# Fitting a minibinder to an HNH endonuclease

How can a small helical protein cover a surface that mixes oily side chains with charged and hydrogen-bonding groups? Burying nonpolar surface is generally favorable, but the shapes must match, and polar groups taken out of water need new partners. Here the surface belongs to an HNH endonuclease family protein from Gammaproteobacteria, and the binder has 91 residues. All structures and binding changes are computed from modelled interfaces, not measured.

Target sequence: MEHIFPQTPDDPYWCERFGHLNEQERRYLTHSLGNLLPLSRSKNSALQNDSFPQKVNNGTGVGYYNGSVSENEVAQNTDWTPNKILERGLELLRFMEHRWNIPLGDSEFKIRLLHADKFELKSN

Starting binder: MSKKEKFEKEAEEAVDELIEEELEDEELSEIFDDKEERVGYLVLLSLMEIKYIAEESGYDLDDPEDFEDFYEVIKEQGKRVVKVAKERLNQ

Predicted complex (target, then binder):
Amino acid sequence: MEHIFPQTPDDPYWCERFGHLNEQERRYLTHSLGNLLPLSRSKNSALQNDSFPQKVNNGTGVGYYNGSVSENEVAQNTDWTPNKILERGLELLRFMEHRWNIPLGDSEFKIRLLHADKFELKSN
Amino acid sequence: MSKKEKFEKEAEEAVDELIEEELEDEELSEIFDDKEERVGYLVLLSLMEIKYIAEESGYDLDDPEDFEDFYEVIKEQGKRVVKVAKERLNQ
Repeated sequence: MEHIFPQTPDDPYWCERFGHLNEQERRYLTHSLGNLLPLSRSKNSALQNDSFPQKVNNGTGVGYYNGSVSENEVAQNTDWTPNKILERGLELLRFMEHRWNIPLGDSEFKIRLLHADKFELKSN
Repeated sequence: MSKKEKFEKEAEEAVDELIEEELEDEELSEIFDDKEERVGYLVLLSLMEIKYIAEESGYDLDDPEDFEDFYEVIKEQGKRVVKVAKERLNQ
């Protein structure tokens, strides 16, 4: 399972976008469903902790832009931010509940699953 | 082995590996206060993984026949994940 915002976010790209959060907040987002993406083992190893633009296309034909349906959907984003993680998490829950008829409980349970109650959703 | 049998086996093996990795992750125990939240999280993660495997195995999830086979695996593995996760979290 790929962490789009990586567990070791050393690149300045990640610091610029997530550096205003404390460590616990970053941990919530790293493990949030909206930040997780199934990948092949080889692609996951190749992308490592790279910036989001490099994870989309690293310049050698490796990235989310030429992968699975979920990878291609993520690749449509030009940027990866705390708000994008929370937005994707909500979209995933709605999709699974609606399309696959998965019972996910009430809105409060879904918000807690994503840790959305720990953050303010902002238009970024 | 049939296409469906291969998919079922790959899905089960991948879900087992995913559950093991996630339950052994100490950071996950810090971010979930509630067992039901952790179980729900593991179920959703497992479903995402099964979807990926189905697509990589050549299933077209817009085709009704392929979706029926996929949905059968989702229901089976979903129940199994709930059971295994609850047992592991009670240890």

Each step makes replacements in the working design, the best binder so far.

## Step 1: Y41L

Binder Y41, in helix 3, touches target H31, L33 and L36 and hydrogen-bonds to the H31 backbone. Will Y41L let the binder engage the target more strongly?

Prediction: No, less strongly. Leucine only grazes target H31 and L113, and packing thins elsewhere. It probably fills this space less well than a flat ring. Y41 stays.

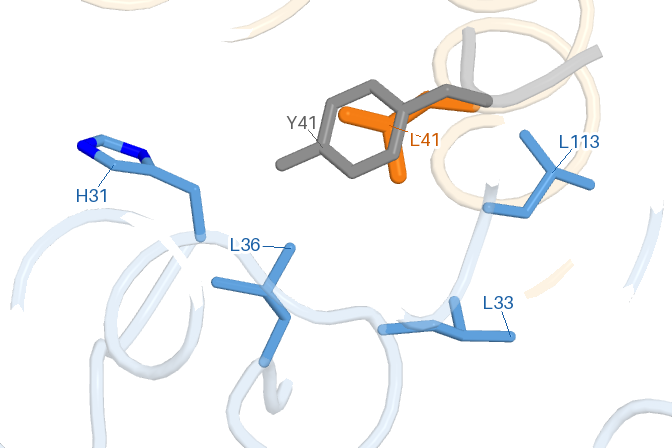
Y41L beside target H31, L33, L36 and L113, with the old side chain gray, the new one orange and target residues blue. Only one of the repeated predictions is pictured each time, with dashes for its possible hydrogen bonds; the discussion ignores those that don't recur across predictions.

## Step 2: L28V

Binder L28, in helix 2, has no consistent target contact. Does the L28V variant bind less or more avidly than the working design?

Prediction: More avidly. Valine rests against target H31, suggesting that its compact shape lets this stretch of helix sit better. L28V is carried forward.

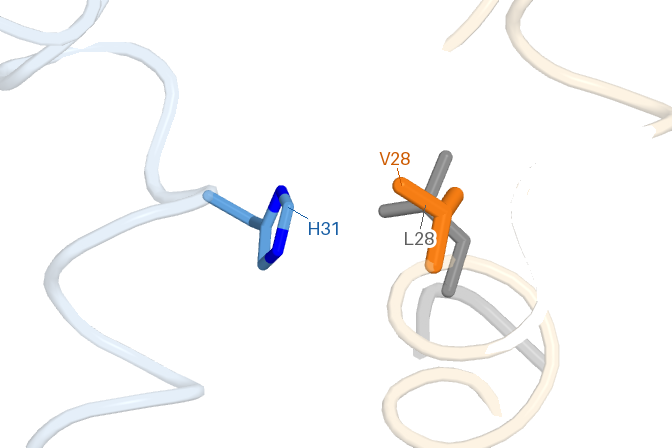
L28V beside target H31.

## Step 3: D34N+Y71W

Binder D34, in a loop, has no stable target partner. Binder Y71, in helix 4, lies against target W100 and hydrogen-bonds to its backbone. Would D34N+Y71W tighten or loosen the grip?

Prediction: Loosen it. N34 remains unengaged, while W71 touches target W100 and I102 without the hydrogen bond. That loss is a plausible cause, though neither replacement is tested alone. Both are dropped.

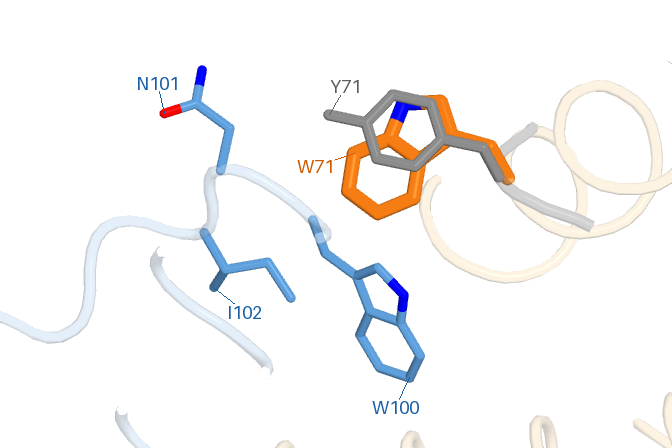
Y71W beside target W100, N101 and I102.

## Step 4: Y52F+E55L

In helix 3, binder Y52 touches target P38, L39 and S68 and hydrogen-bonds to the target's S40 backbone, while binder E55 touches target V69. Can you say whether Y52F+E55L raises binding?

Prediction: It doesn't; it lowers it sharply. F52 keeps the ring contacts without the hydrogen bond, L55 disengages, and binder K51 loses a hydrogen bond to target S70. Removing polarity may be costly here, but the blame cannot be divided. Neither is kept.

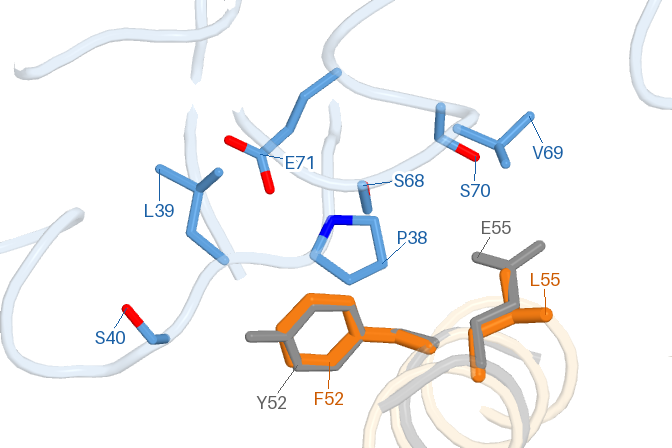
Y52F+E55L beside target P38, L39, S40, S68, V69 and S70.

## Step 5: Y41H+I74L

Binder Y41 now touches target H31 and L36, still bonding to the H31 backbone. Binder I74, in helix 4, touches target W100. How does Y41H+I74L alter recognition of the target?

Prediction: Recognition improves. H41 lightly brushes target H31, L33, L36 and L113, L74 stays against target W100, and binder F32 reaches target L113. The tyrosine's hydrogen bond appears dispensable, although either replacement could supply the gain. Both are carried forward.

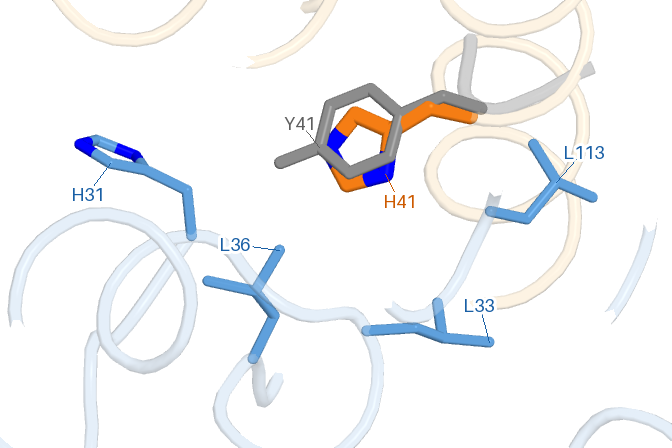
Y41H beside target H31, L33, L36 and L113.

## Step 6: I31Y+L74W

Binder I31, in helix 2, meets target Y28, H31 and H115, and binder L74 meets target W100. Should I31Y+L74W be considered a gain-of-binding variant?

Prediction: No, it loses binding heavily. Y31 gains a hydrogen bond to target R27 but leaves target H115, W74 adds target I102, and binder E27 parts from target H31. One or both bulky rings may displace their neighbors. The pair is discarded.

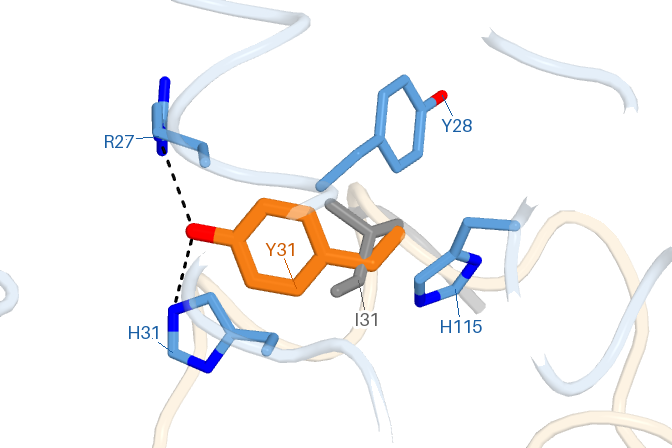
I31Y beside target R27, Y28, H31 and H115.

## Step 7: E55A

Binder E55 leans on target V69. Will E55A let the binder engage the target more strongly?

Prediction: No, less strongly. Alanine makes no lasting contact, and binder F32 and K51 lose target L113 and S70, respectively. Glutamate's reach or polarity probably helps, which may partly explain step 4. E55 stays.

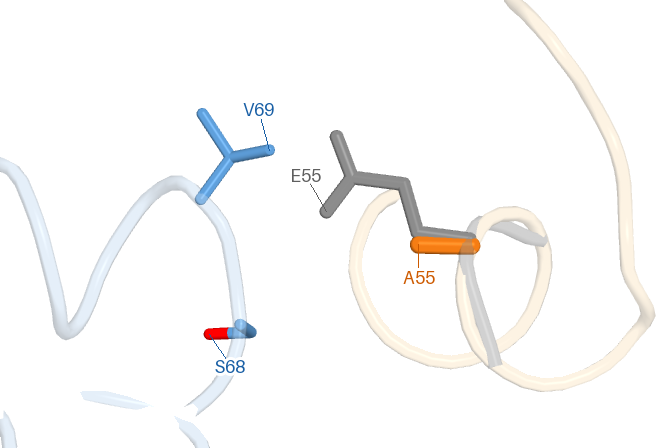
E55A beside target S68 and V69.

## Step 8: L44A

Binder L44, in helix 3, sits among target L33, L93 and L104. Does the L44A variant bind less or more avidly than the working design?

Prediction: More avidly. Alanine touches target L33 and M96, while binder V43, L45 and L74 gain target L104, L33 and I102, respectively. A smaller side chain probably lets the helices settle closer. Binder K51 again loses its bond to target S70, so that bond seems inessential. L44A is carried forward.

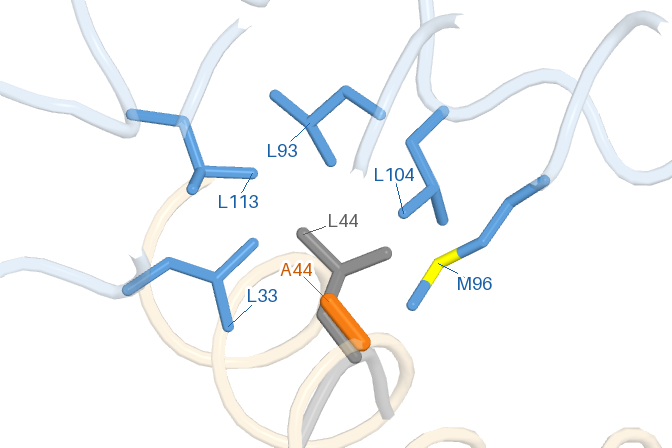
L44A beside target L33, L93, M96, L104 and L113.

## Step 9: E37L

Binder E37, in helix 3, touches target F109 and forms a salt bridge with target R112. Would E37L tighten or loosen the grip?

Prediction: Neither, likely. Leucine lies against target F109, R112 and L113, and binder D34 takes over the salt bridge, perhaps compensating for the lost charge. E37 stays.

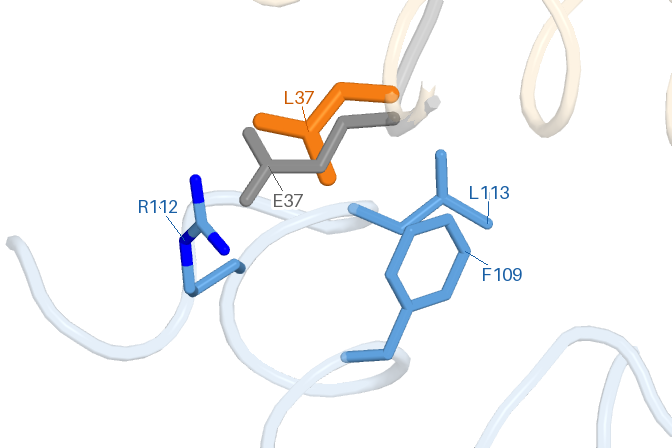
E37L beside target F109, R112 and L113.

## Step 10: K51A

Binder K51, in helix 3, rests on target W100. Can you say whether K51A raises binding?

Prediction: It doesn't; binding is about flat. Alanine still touches target W100, and binder E55 gains a hydrogen bond to the target's V69 backbone. Lysine's length and charge seem unnecessary, but without a gain K51 remains.

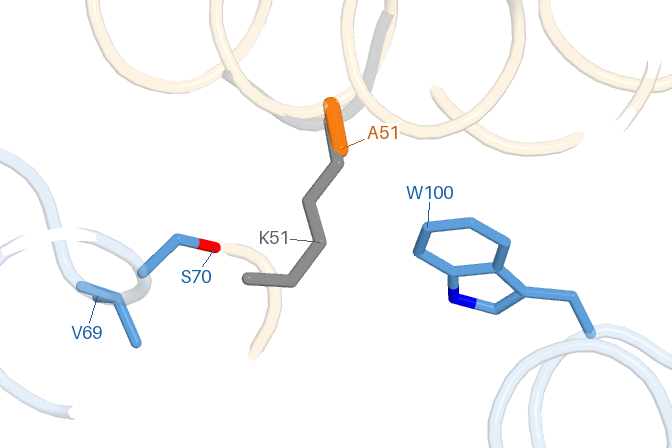
K51A beside target V69, S70 and W100.

## Step 11: L45N+P64E

Binder L45, in helix 3, contacts target M1, L33 and L36. Binder P64, in helix 4, has no regular target partner. How does L45N+P64E alter recognition?

Prediction: Recognition is essentially unchanged. N45 keeps only target M1, and E64 finds no partner. The contacts do not explain why thinner packing costs so little. Neither is kept.

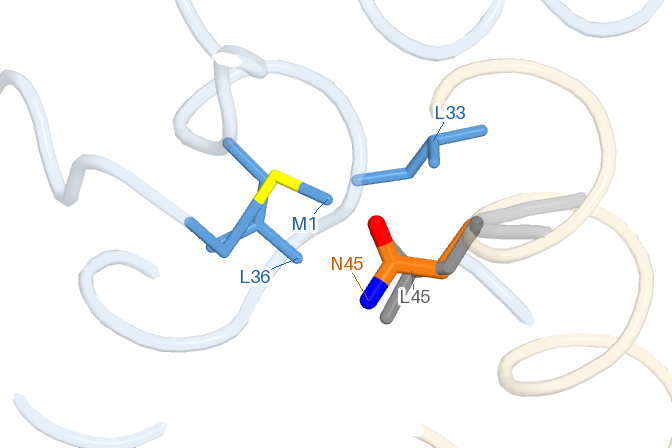
L45N beside target M1, L33 and L36.

## Step 12: H41Y+E56Q

Binder H41 skims target H31, L33, L36 and L113, while binder E56, also in helix 3, grazes target S68. Should H41Y+E56Q be considered a gain-of-binding variant?

Prediction: No, it loses binding. Tyrosine regains its bond to the target's H31 backbone and Q56 disengages, while binder V43, M48 and L74 lose target L104, L33 and I102, respectively. The larger ring may prop the interface apart, though E56Q could contribute. Both are dropped.

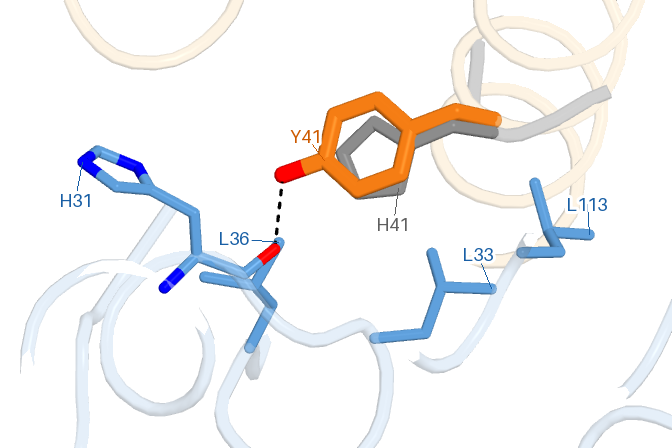
H41Y beside target H31, L33, L36 and L113.

## Step 13: P64E

Binder P64 lies away from the target. Will P64E alone let the binder engage more strongly?

Prediction: No, about as strongly. Glutamate is also out of reach, which suggests that L45N is itself nearly neutral in step 11. P64 stays.

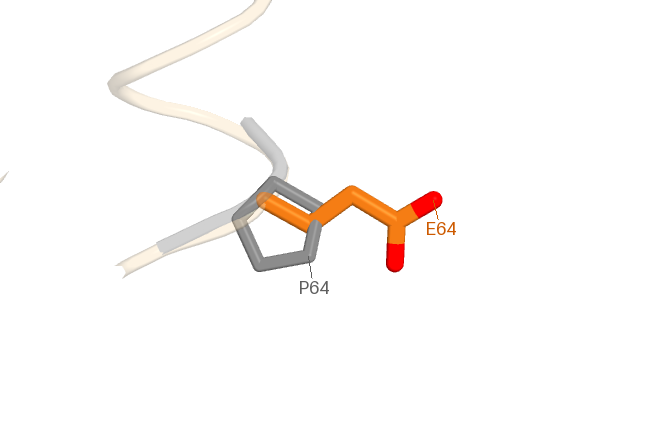
P64E, with no target residue near enough to draw.

## Step 14: L45F

Binder L45 still meets target M1, L33 and L36. Does the L45F variant bind less or more avidly than the working design?

Prediction: Far less avidly. Phenylalanine keeps target M1 and L36 but loses L33, and binder L18 and V43 lose target M1 and L104, respectively. Since asparagine is tolerated, excess bulk is the likely problem. L45 stays.

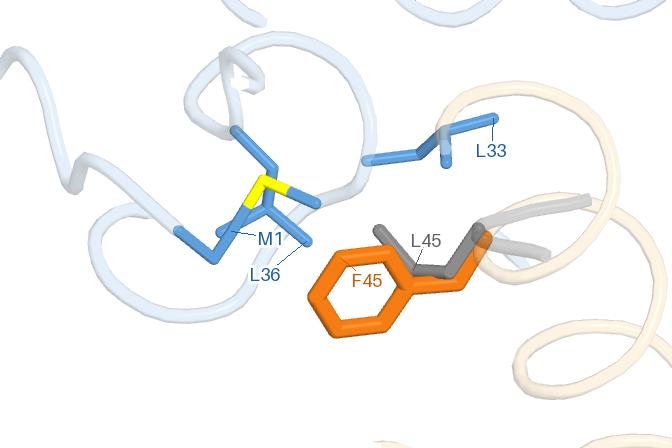
L45F beside target M1, L33 and L36.

## Step 15: Y52H

Binder Y52 covers target P38, L39 and S68 and bonds to the target's S40 backbone. Would Y52H tighten or loosen the grip?

Prediction: Neither, likely. Histidine retains only target P38, so losing the hydrogen bond probably cannot by itself explain step 4. A polar ring may suffice. Y52 remains.

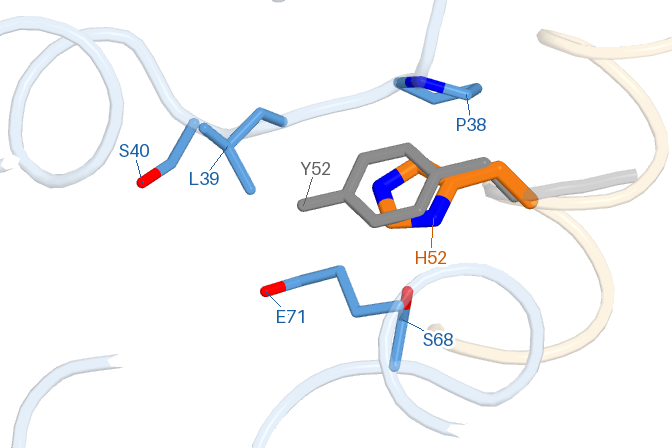
Y52H beside target P38, L39, S40, S68 and E71.

## Step 16: A44Q+E55A

Binder A44 touches target L33 and M96, and binder E55 touches target V69. Can you say whether A44Q+E55A raises binding?

Prediction: It doesn't; it lowers it greatly. No reliable bound arrangement emerges, so the new contacts are unknown. E55A alone costs less in step 7, hinting that the larger, polar glutamine fits poorly against this oily patch. Both are discarded.

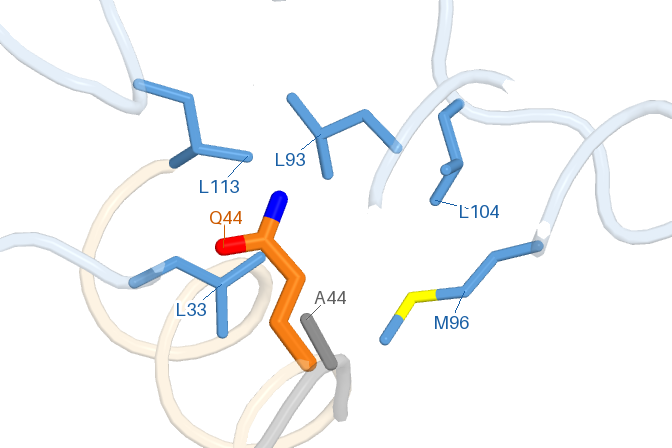
A44Q beside target L33, L93, M96, L104 and L113.

## Step 17: D25Y

Binder D25, in a loop, just brushes target H31. How does D25Y alter recognition?

Prediction: Recognition worsens. Tyrosine lies against target Q7 and H31 and hydrogen-bonds to Q7, added contacts that leave the decline unexplained. D25 stays.

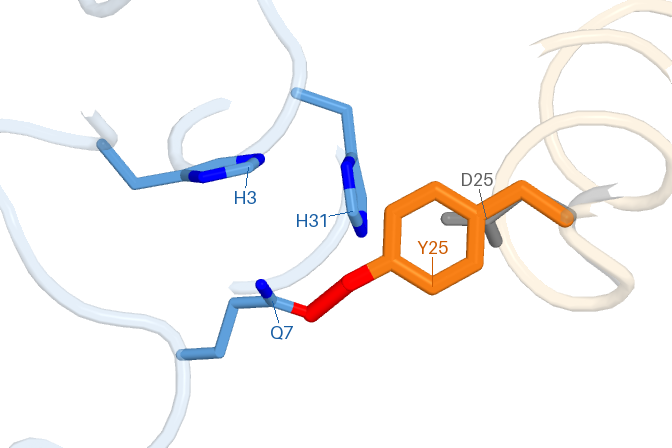
D25Y beside target H3, Q7 and H31.

## Step 18: L74V

Binder L74 rests against target W100 and I102. Should L74V be considered a gain-of-binding variant?

Prediction: No, it loses binding. Valine only grazes target I102, and binder L18 and V43 also lose contacts. It is probably too short to span the gap. L74 stays.

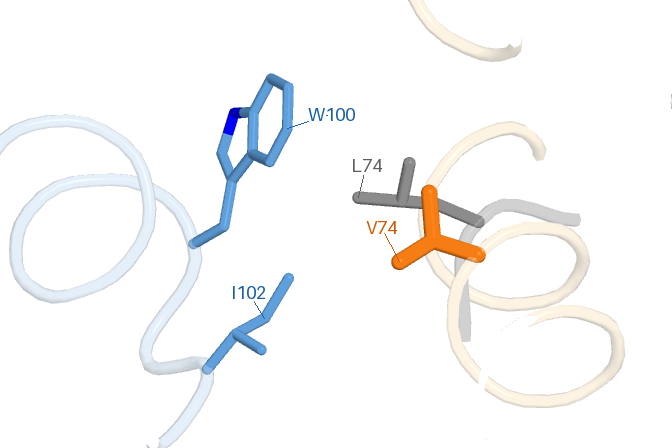
L74V beside target W100 and I102.

## L28V+Y41H+L44A+I74L

The best design overall carries these four replacements. Its interface is modelled with confidence, and its predicted binding is far better than the starting binder's.

Final binder: MSKKEKFEKEAEEAVDELIEEELEDEEVSEIFDDKEERVGHLVALSLMEIKYIAEESGYDLDDPEDFEDFYEVLKEQGKRVVKVAKERLNQ

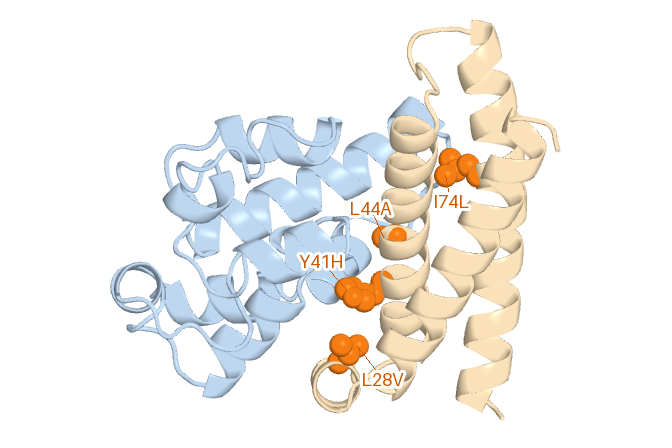
The final complex, with the target pale blue, the binder pale orange and the side chains changed from the start as orange spheres.

## What this target wants from a binder

The predictions favor close nonpolar packing along binder helix 3, where V43, A44, L45, L47 and M48 cover a patch including target L33, L36, M96 and L104. Binder position 44 does best small, and 45 accepts leucine or asparagine but not phenylalanine. Histidine is the tentative choice at binder 41, its support coming only from paired replacements. Farther along, glutamate is favored at 55, facing target V69, and tyrosine or histidine serves at binder 52.

Binder F67, F70, Y71 and L74 gather around target W100. Here the predictions favor leucine's reach over valine's at 74 and, less certainly, a hydrogen-bonding tyrosine at 71. Near target H31, they favor valine at binder 28 and probably isoleucine at 31. Binder positions 37, 51 and 64 tolerate the replacements tried.

The predictions discourage shortening binder 55 or 74, leucine at 41, tyrosine at 25, and large rings at 31 and 74 together. Glutamine at 44 is also suspect. Overall, they reward side chains that let their neighbors fit more reliably than those that simply add contacts.